Biochemist: The target is a DUF2188 domain-containing protein from an unclassified Luteibacter.

Target sequence: MTAVTIYVARPSTARGLWRMTTNGRAEQFHATEGEAMKAATWLARFLEDAGEEVVVKMEAADGHWEIMRS

Starting antibody Fv: VH: DVQLQESGPGLVKPSQSLSLTCSVTGYSITRDALWNWIRQFPGNKLEWMGYIYYDGMTGYNPSLKNRVSITRDTSKNQFFLKLNSVTAEDTARYYCTRRRRGVEYWGQGTLVTVSA VL: DIVMTQSQKFMSTSVGDRVSITCKASQNVESLLAWYQQKPGQSPKLLIYSASKRHTGVPDRFTGSGSGTDFTLTINNMKSEDLADYFCQQLNPKSSTFGAGTKLELK

Folding the sequences together gives this model.
Amino acid sequence: MTAVTIYVARPSTARGLWRMTTNGRAEQFHATEGEAMKAATWLARFLEDAGEEVVVKMEAADGHWEIMRS
Amino acid sequence: DVQLQESGPGLVKPSQSLSLTCSVTGYSITRDALWNWIRQFPGNKLEWMGYIYYDGMTGYNPSLKNRVSITRDTSKNQFFLKLNSVTAEDTARYYCTRRRRGVEYWGQGTLVTVSA
Amino acid sequence: DIVMTQSQKFMSTSVGDRVSITCKASQNVESLLAWYQQKPGQSPKLLIYSASKRHTGVPDRFTGSGSGTDFTLTINNMKSEDLADYFCQQLNPKSSTFGAGTKLELK
């Protein structure tokens, strides 16, 4: 029906962690952008294999969401 | 066509390990798909045991976490189930499956009986 | 862990009936819900994935509906070949669980 969106959010503080969430707001924390994006890509493939339509969005430095996978 | 075939001993003694092989034809186990082991008990209850993903990463049923491992041999296009410390309650028909993009293939299943 | 409950173990039905089989998840599984049909002596066959999408070759008399925690498989104009066990399954990266099944029988 509708696409599942995976959000990769920037740390809220300078020393904070990157956050990855899904529609259910399940949080995962990662030390780097690269690690967060790897986790998001893995989850996207998993959900696509389950039969879902998936979009991955990453928070840009200026706060807008960029589509990284669709 | 993708085909999956389970093989292994049909009888295992309590406290031993159960080892099964899933032989896959028509699709490489390293391509984009989810590879599962699922068992069906007497009385028809189904239980997911775990997966090995295309990249070799595994996930296991928490109720079996310390007893189950799933591995693969990509050169033979096979993946394997090992279940340790079996009891009579592990008697079931064991299936291997492939899921990709909502499409799922099942093997015929193999009966494993755990008995002294 | 997520428990999938199929409250009806048996359902008596007649050819031509509209039959609804329910499945309830103990927590939100979004649309990550599948339905399976199993006939005696056969492996389970996938009917519905992603709550409402029919697997290839599945007749359109089978429909899946629901999201979140409450799901329904509906068979319109039930046929004798539809007499089988029906299971729901949730899937996520952490775990997957099946309902206990619902057996359709003739009245």

All structures and binding effects discussed here are computed, not measured.

Numbering each chain sequentially, what does heavy D32N + light Y49R + light L91N do?

Structural biologist: It is a poorer predicted binder, with no reliable placement on the target. Originally, heavy Asp32 forms a salt bridge with target Arg45, light Tyr49 rests on target Gly51, and light Leu91 covers target Phe46 and Ala50. Lost charge pairing or packing could be responsible, but the replacements cannot be separated.

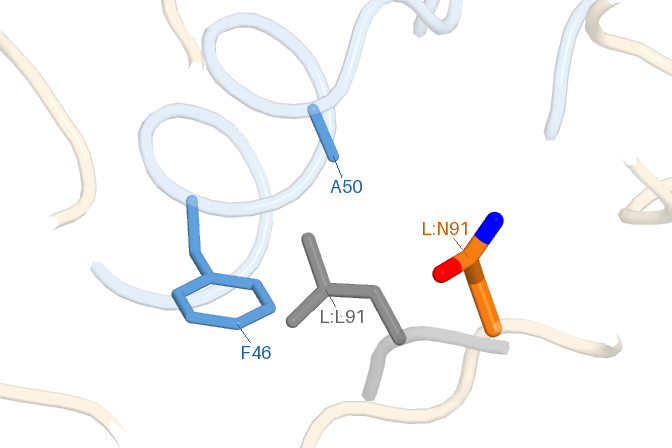
Light L91N near target Phe46 and Ala50, with the old side chain gray, the new one orange and target residues blue. These views use one predicted model apiece and draw its polar contacts as dashes; the text counts only contacts that most of the models share.

Biochemist: What about heavy Y53E + R100Y + R101K?

Structural biologist: The modelled interaction gets much weaker, and the pose is uncertain. In the parent sequence, heavy Tyr53 lies against target Trp42, Phe46 and Asp49, hydrogen-bonding to Asp49 and the helix backbone. Heavy Arg100 grazes that aspartate, while heavy Arg101 bonds to it backbone to backbone. Glutamate plausibly suits the aromatic patch badly, though it is not tested alone.

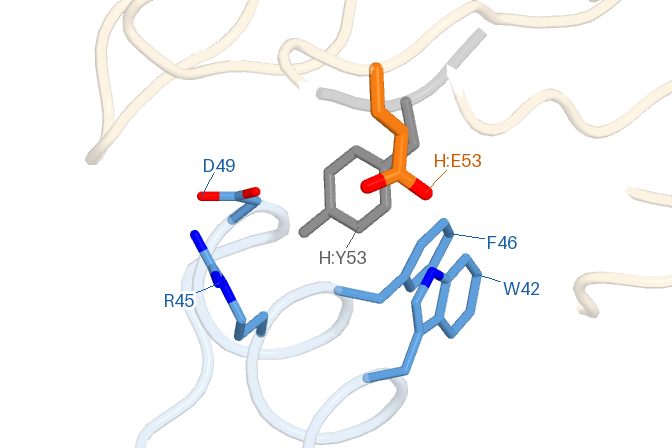
Heavy Y53E, overlaid on the earlier pose, with target Trp42, Arg45, Phe46 and Asp49.

Biochemist: And light E30Y?

Structural biologist: This is a better predicted binder and becomes the parent sequence. In CDR-L1, the glutamate only brushes target Asn23 and Gly24, whereas tyrosine packs against Arg25 in the same loop. Its ring probably offers the long arginine side chain a useful surface. Light Lys53 also gains contact with target Met1.

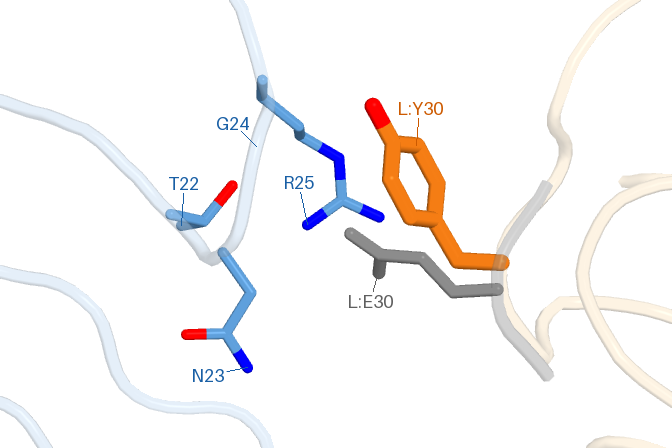
Light E30Y beside target Thr22, Asn23, Gly24 and Arg25.

Biochemist: How does heavy R101L fare?

Structural biologist: It is inferior by the score. In the current parent sequence, this CDR-H3 arginine forms a salt bridge with target Glu48, despite sitting near target Arg69. Leucine keeps the backbone bond to target Asp49 and touches Glu48, but cannot pair with its charge, which may explain the decline. Heavy Leu34 also loses contact with Asp49.

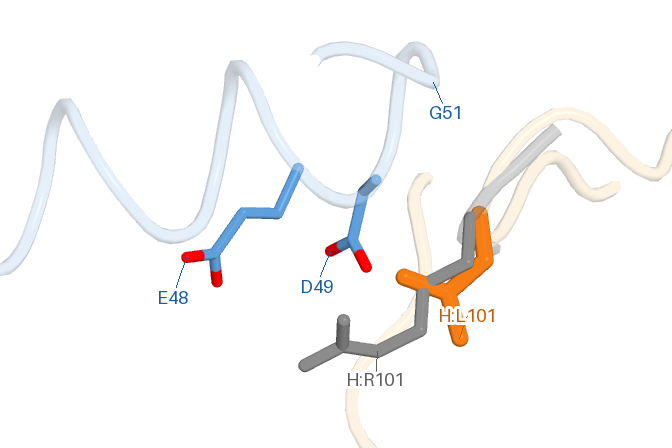
Heavy R101L with target Glu48, Asp49 and Gly51.

Biochemist: What does reversing a charge with heavy D32R do?

Structural biologist: Predicted binding is about the same, so the parent sequence stays. The CDR-H1 aspartate sits near the like charge of target Asp49. Arginine forms salt bridges with target Glu48 and Asp49, but approaches positive Arg45 and Arg69. Meanwhile, heavy Tyr54 and Met57 lose their packing on target Arg45 and Trp42, respectively. Gains and losses appear to cancel.

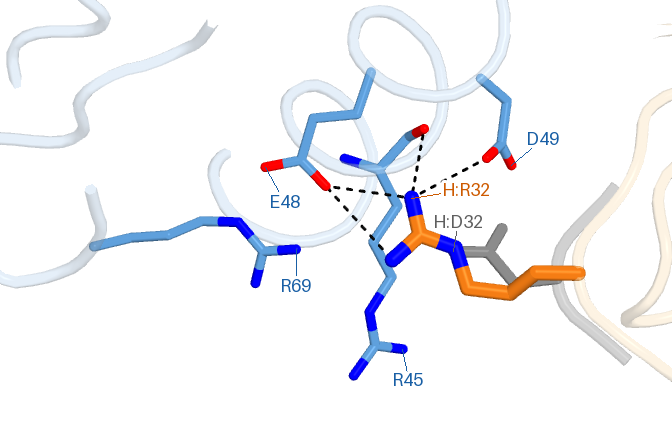
Heavy D32R among target Arg45, Glu48, Asp49 and Arg69.

Biochemist: What happens with heavy Y53R?

Structural biologist: The design is a far poorer predicted binder, without a dependable pose. A flexible, charged side chain seems a bad substitute for the CDR-H2 ring that lies against target Trp42 and Phe46, even with acidic Asp49 nearby.

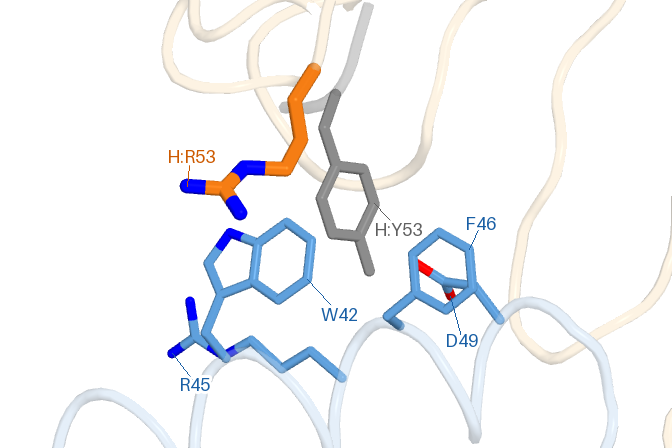
Heavy Y53R, overlaid on the earlier pose, with target Trp42, Arg45, Phe46 and Asp49.

Biochemist: And light K53V, in CDR-L2?

Structural biologist: The modelled interaction gets weaker. Lysine packs on target Met1 and hydrogen-bonds to the backbone of target Gly51. Valine is probably too short and has no side-chain donor, so it merely skims Met1. Heavy Arg99 also loses its bond to target Ala50, and heavy Arg101 its salt bridge to target Glu48.

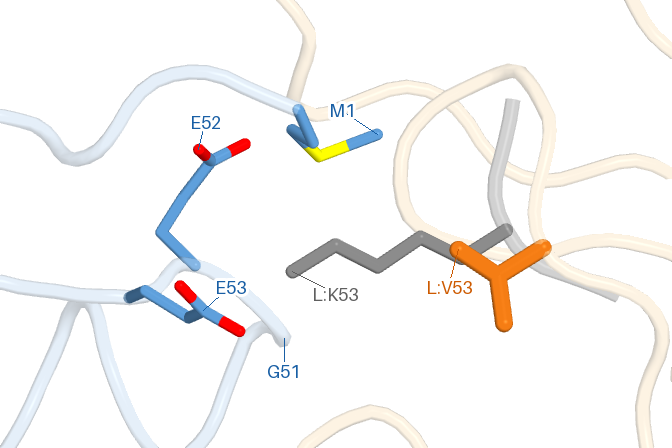
Light K53V with target Met1, Gly51, Glu52 and Glu53.

Biochemist: What comes of light Y30F + Y49E + P93M?

Structural biologist: It is far inferior by the score, and no trustworthy pose emerges. Three packing contacts are altered together: light Tyr30 on target Arg25, light Tyr49 on target Gly51, and light Pro93 on target Trp42 and Phe46. Added charge or the loss of proline's rigidity might matter, but no single replacement can be blamed.

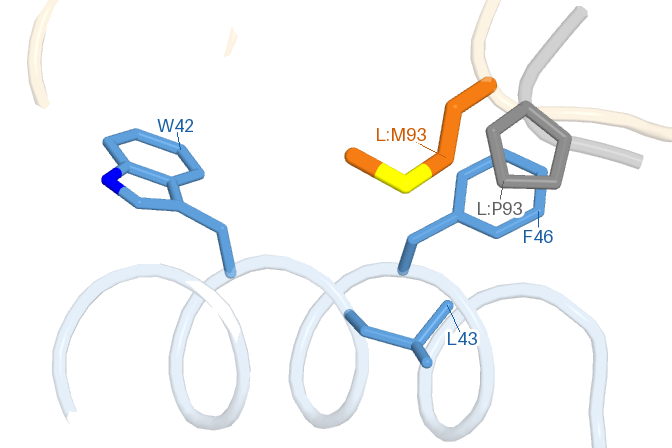
Light P93M near target Trp42, Leu43 and Phe46.

Biochemist: How about light S50L?

Structural biologist: That gives a poorer predicted binder. The CDR-L2 serine hydrogen-bonds to target Glu52 and the Gly51 backbone. Leucine trades those bonds for packing on target Ala50, Gly51 and Glu52, and heavy Leu34, Arg99 and Arg101 each lose a contact. A small hydroxyl apparently suits this spot more than hydrophobic bulk does.

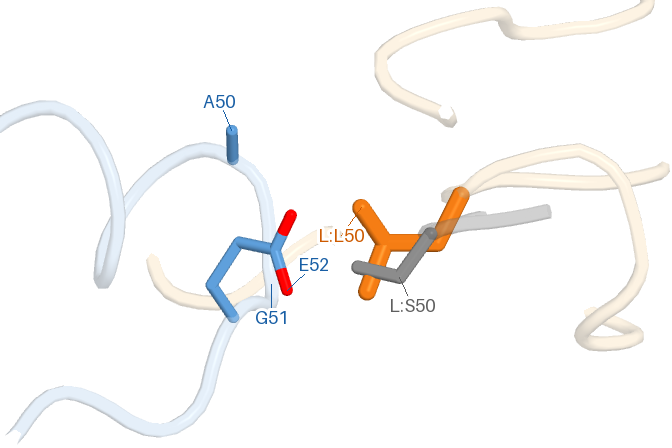
Light S50L against target Ala50, Gly51 and Glu52.

Biochemist: And light S50D at the same position?

Structural biologist: The modelled interaction gets far weaker, with no convincing placement. Aspartate cannot donate serine's hydrogen bonds and would probably be repelled by target Glu52.

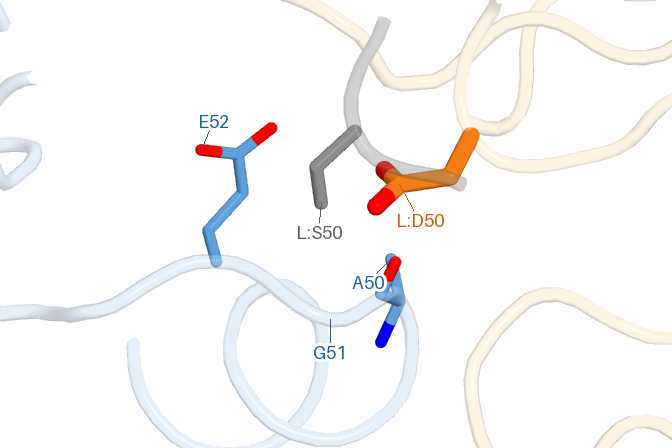
Light S50D beside target Ala50, Gly51 and Glu52.

Biochemist: What does heavy R99F do?

Structural biologist: It makes a much poorer predicted binder, whose pose is unresolved. This CDR-H3 arginine hydrogen-bonds to the backbone of target Ala50, at the helix end. Phenylalanine has neither a side-chain donor nor a positive charge, both plausibly useful in this acidic region.

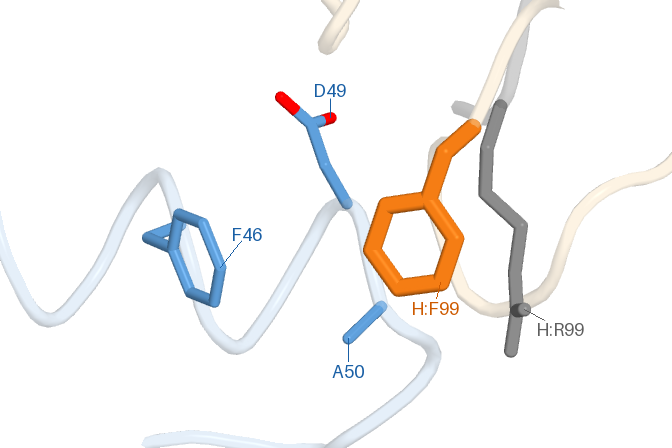
Heavy R99F, overlaid on the earlier pose, with target Phe46, Asp49 and Ala50.

Biochemist: And heavy A33Y?

Structural biologist: By the score it is greatly inferior, and it cannot be placed with confidence. The CDR-H1 alanine just reaches target Asp49. Tyrosine may crowd the site or distort the loop, though that faint contact does not settle the cause.

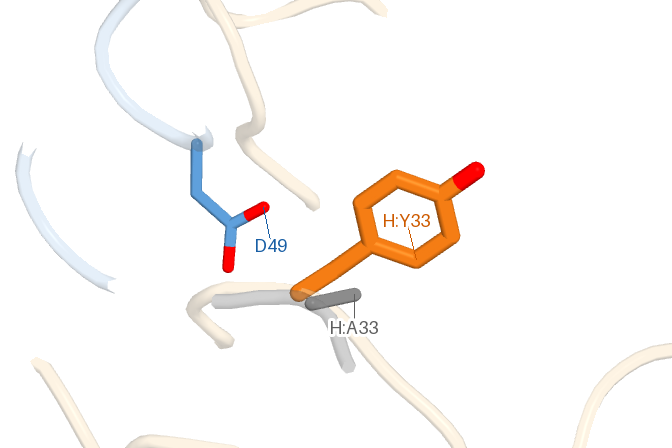
Heavy A33Y near target Asp49.

Biochemist: What about heavy Y53F?

Structural biologist: The modelled interaction gets stronger, making this the new parent sequence. Tyrosine's hydrogen bonds disappear, but phenylalanine stays against target Trp42 and Phe46 and also packs on Arg45. The heavy Ala33 backbone now bonds to target Asp49, and heavy Asp32 touches target Arg45. The ring seems to be what matters, and removing the hydroxyl may let CDR-H1 settle closer.

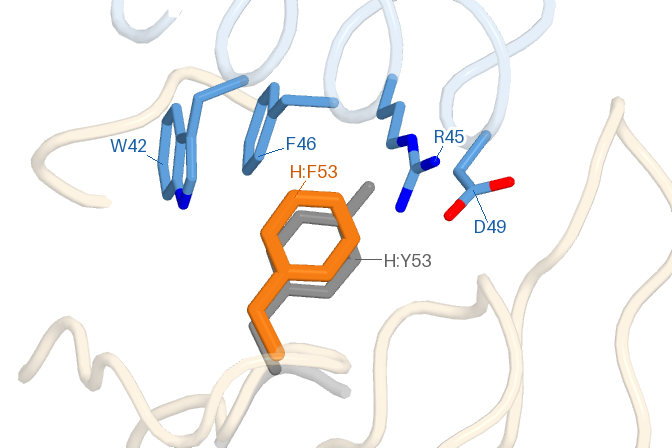
Heavy Y53F with target Trp42, Arg45, Phe46 and Asp49.

Biochemist: How does heavy R31S + G59A + V103E compare?

Structural biologist: It is superior by the score, and all three replacements are carried forward. None of these CDR positions touches the target consistently, before or after. The contacts therefore do not explain the gain, and no one replacement can take the credit.

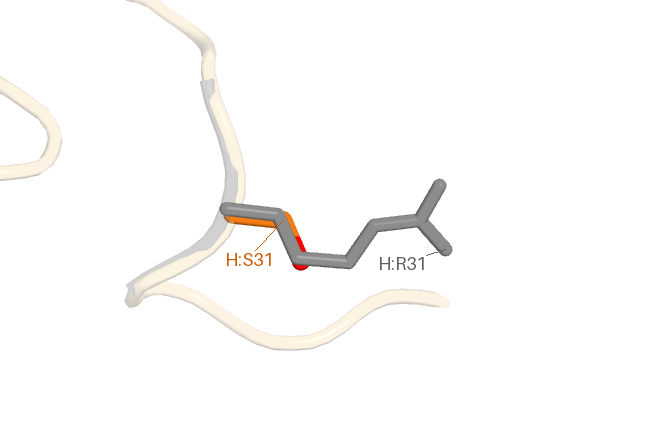
Heavy R31S, with no target residue close enough to be drawn.

Biochemist: And heavy D32G + heavy F53E + light Y30G?

Structural biologist: This is a poorer predicted binder. Heavy Gly32 removes a negative charge near target Glu48 and Asp49, but heavy Glu53 exchanges the ring's packing for a hydrogen bond to target Trp42. Light Gly30 gives up contact with target Gly24 and Arg25. Heavy Ala33 loses its bond to target Asp49, and light Leu91 leaves target Phe46. Losing the rings is a plausible cause, though their effects are not isolated.

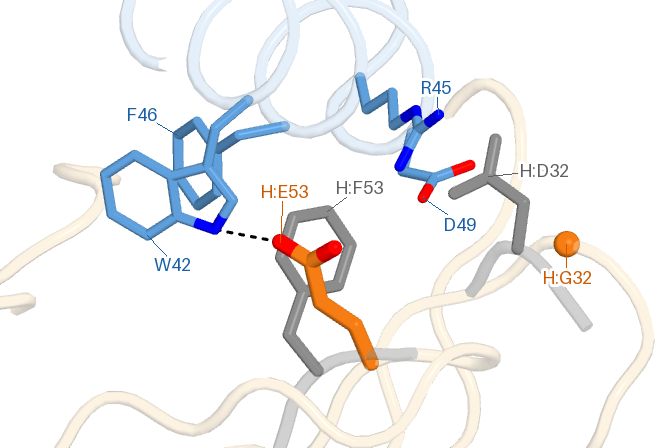
Heavy F53E + D32G with target Trp42, Arg45, Phe46 and Asp49.

Biochemist: What happens with light K53R?

Structural biologist: The modelled interaction is essentially unchanged, so lysine stays. Arginine gives up the bond to the target Gly51 backbone for packing and a salt bridge with target Glu53, apparently an even exchange.

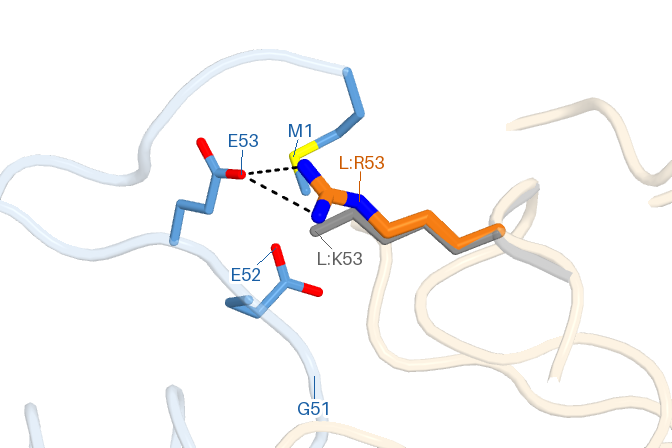
Light K53R with target Met1, Gly51, Glu52 and Glu53.

Biochemist: Which design is best overall?

Structural biologist: The one carrying light E30Y and heavy R31S + Y53F + G59A + V103E. It is a far better predicted binder than the start, with moderate confidence in its interface.

Its sequence is: VH: DVQLQESGPGLVKPSQSLSLTCSVTGYSITSDALWNWIRQFPGNKLEWMGYIFYDGMTAYNPSLKNRVSITRDTSKNQFFLKLNSVTAEDTARYYCTRRRRGEEYWGQGTLVTVSA VL: DIVMTQSQKFMSTSVGDRVSITCKASQNVYSLLAWYQQKPGQSPKLLIYSASKRHTGVPDRFTGSGSGTDFTLTINNMKSEDLADYFCQQLNPKSSTFGAGTKLELK

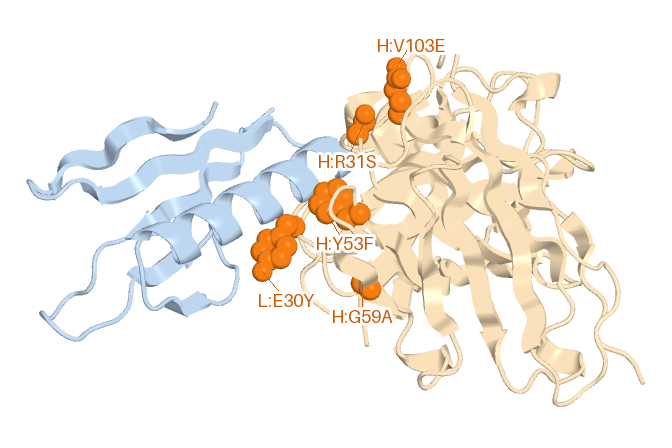
The final complex, with the target pale blue, the binder pale orange and side chains that differ from the start as orange spheres.

Biochemist: So what does this target want from a binder?

Structural biologist: The predictions favor nonpolar cover for target Trp42 and Phe46, supplied by heavy Phe53 with heavy Leu34, heavy Tyr51, light Leu91 and light Pro93. They also favor tyrosine at light 30, against target Arg25.

Around target Glu48 to Glu52, they favor hydrogen-bond donors and positive charge: arginines at heavy 99 and 101, a small serine at light 50, and lysine or arginine at light 53. The backbones of heavy Ala33, Arg101 and Gly102 hold target Asp49.

They argue against charge at heavy 53, a large ring at heavy 33, leucine or aspartate at light 50, and exchanging those basic side chains for hydrophobic ones.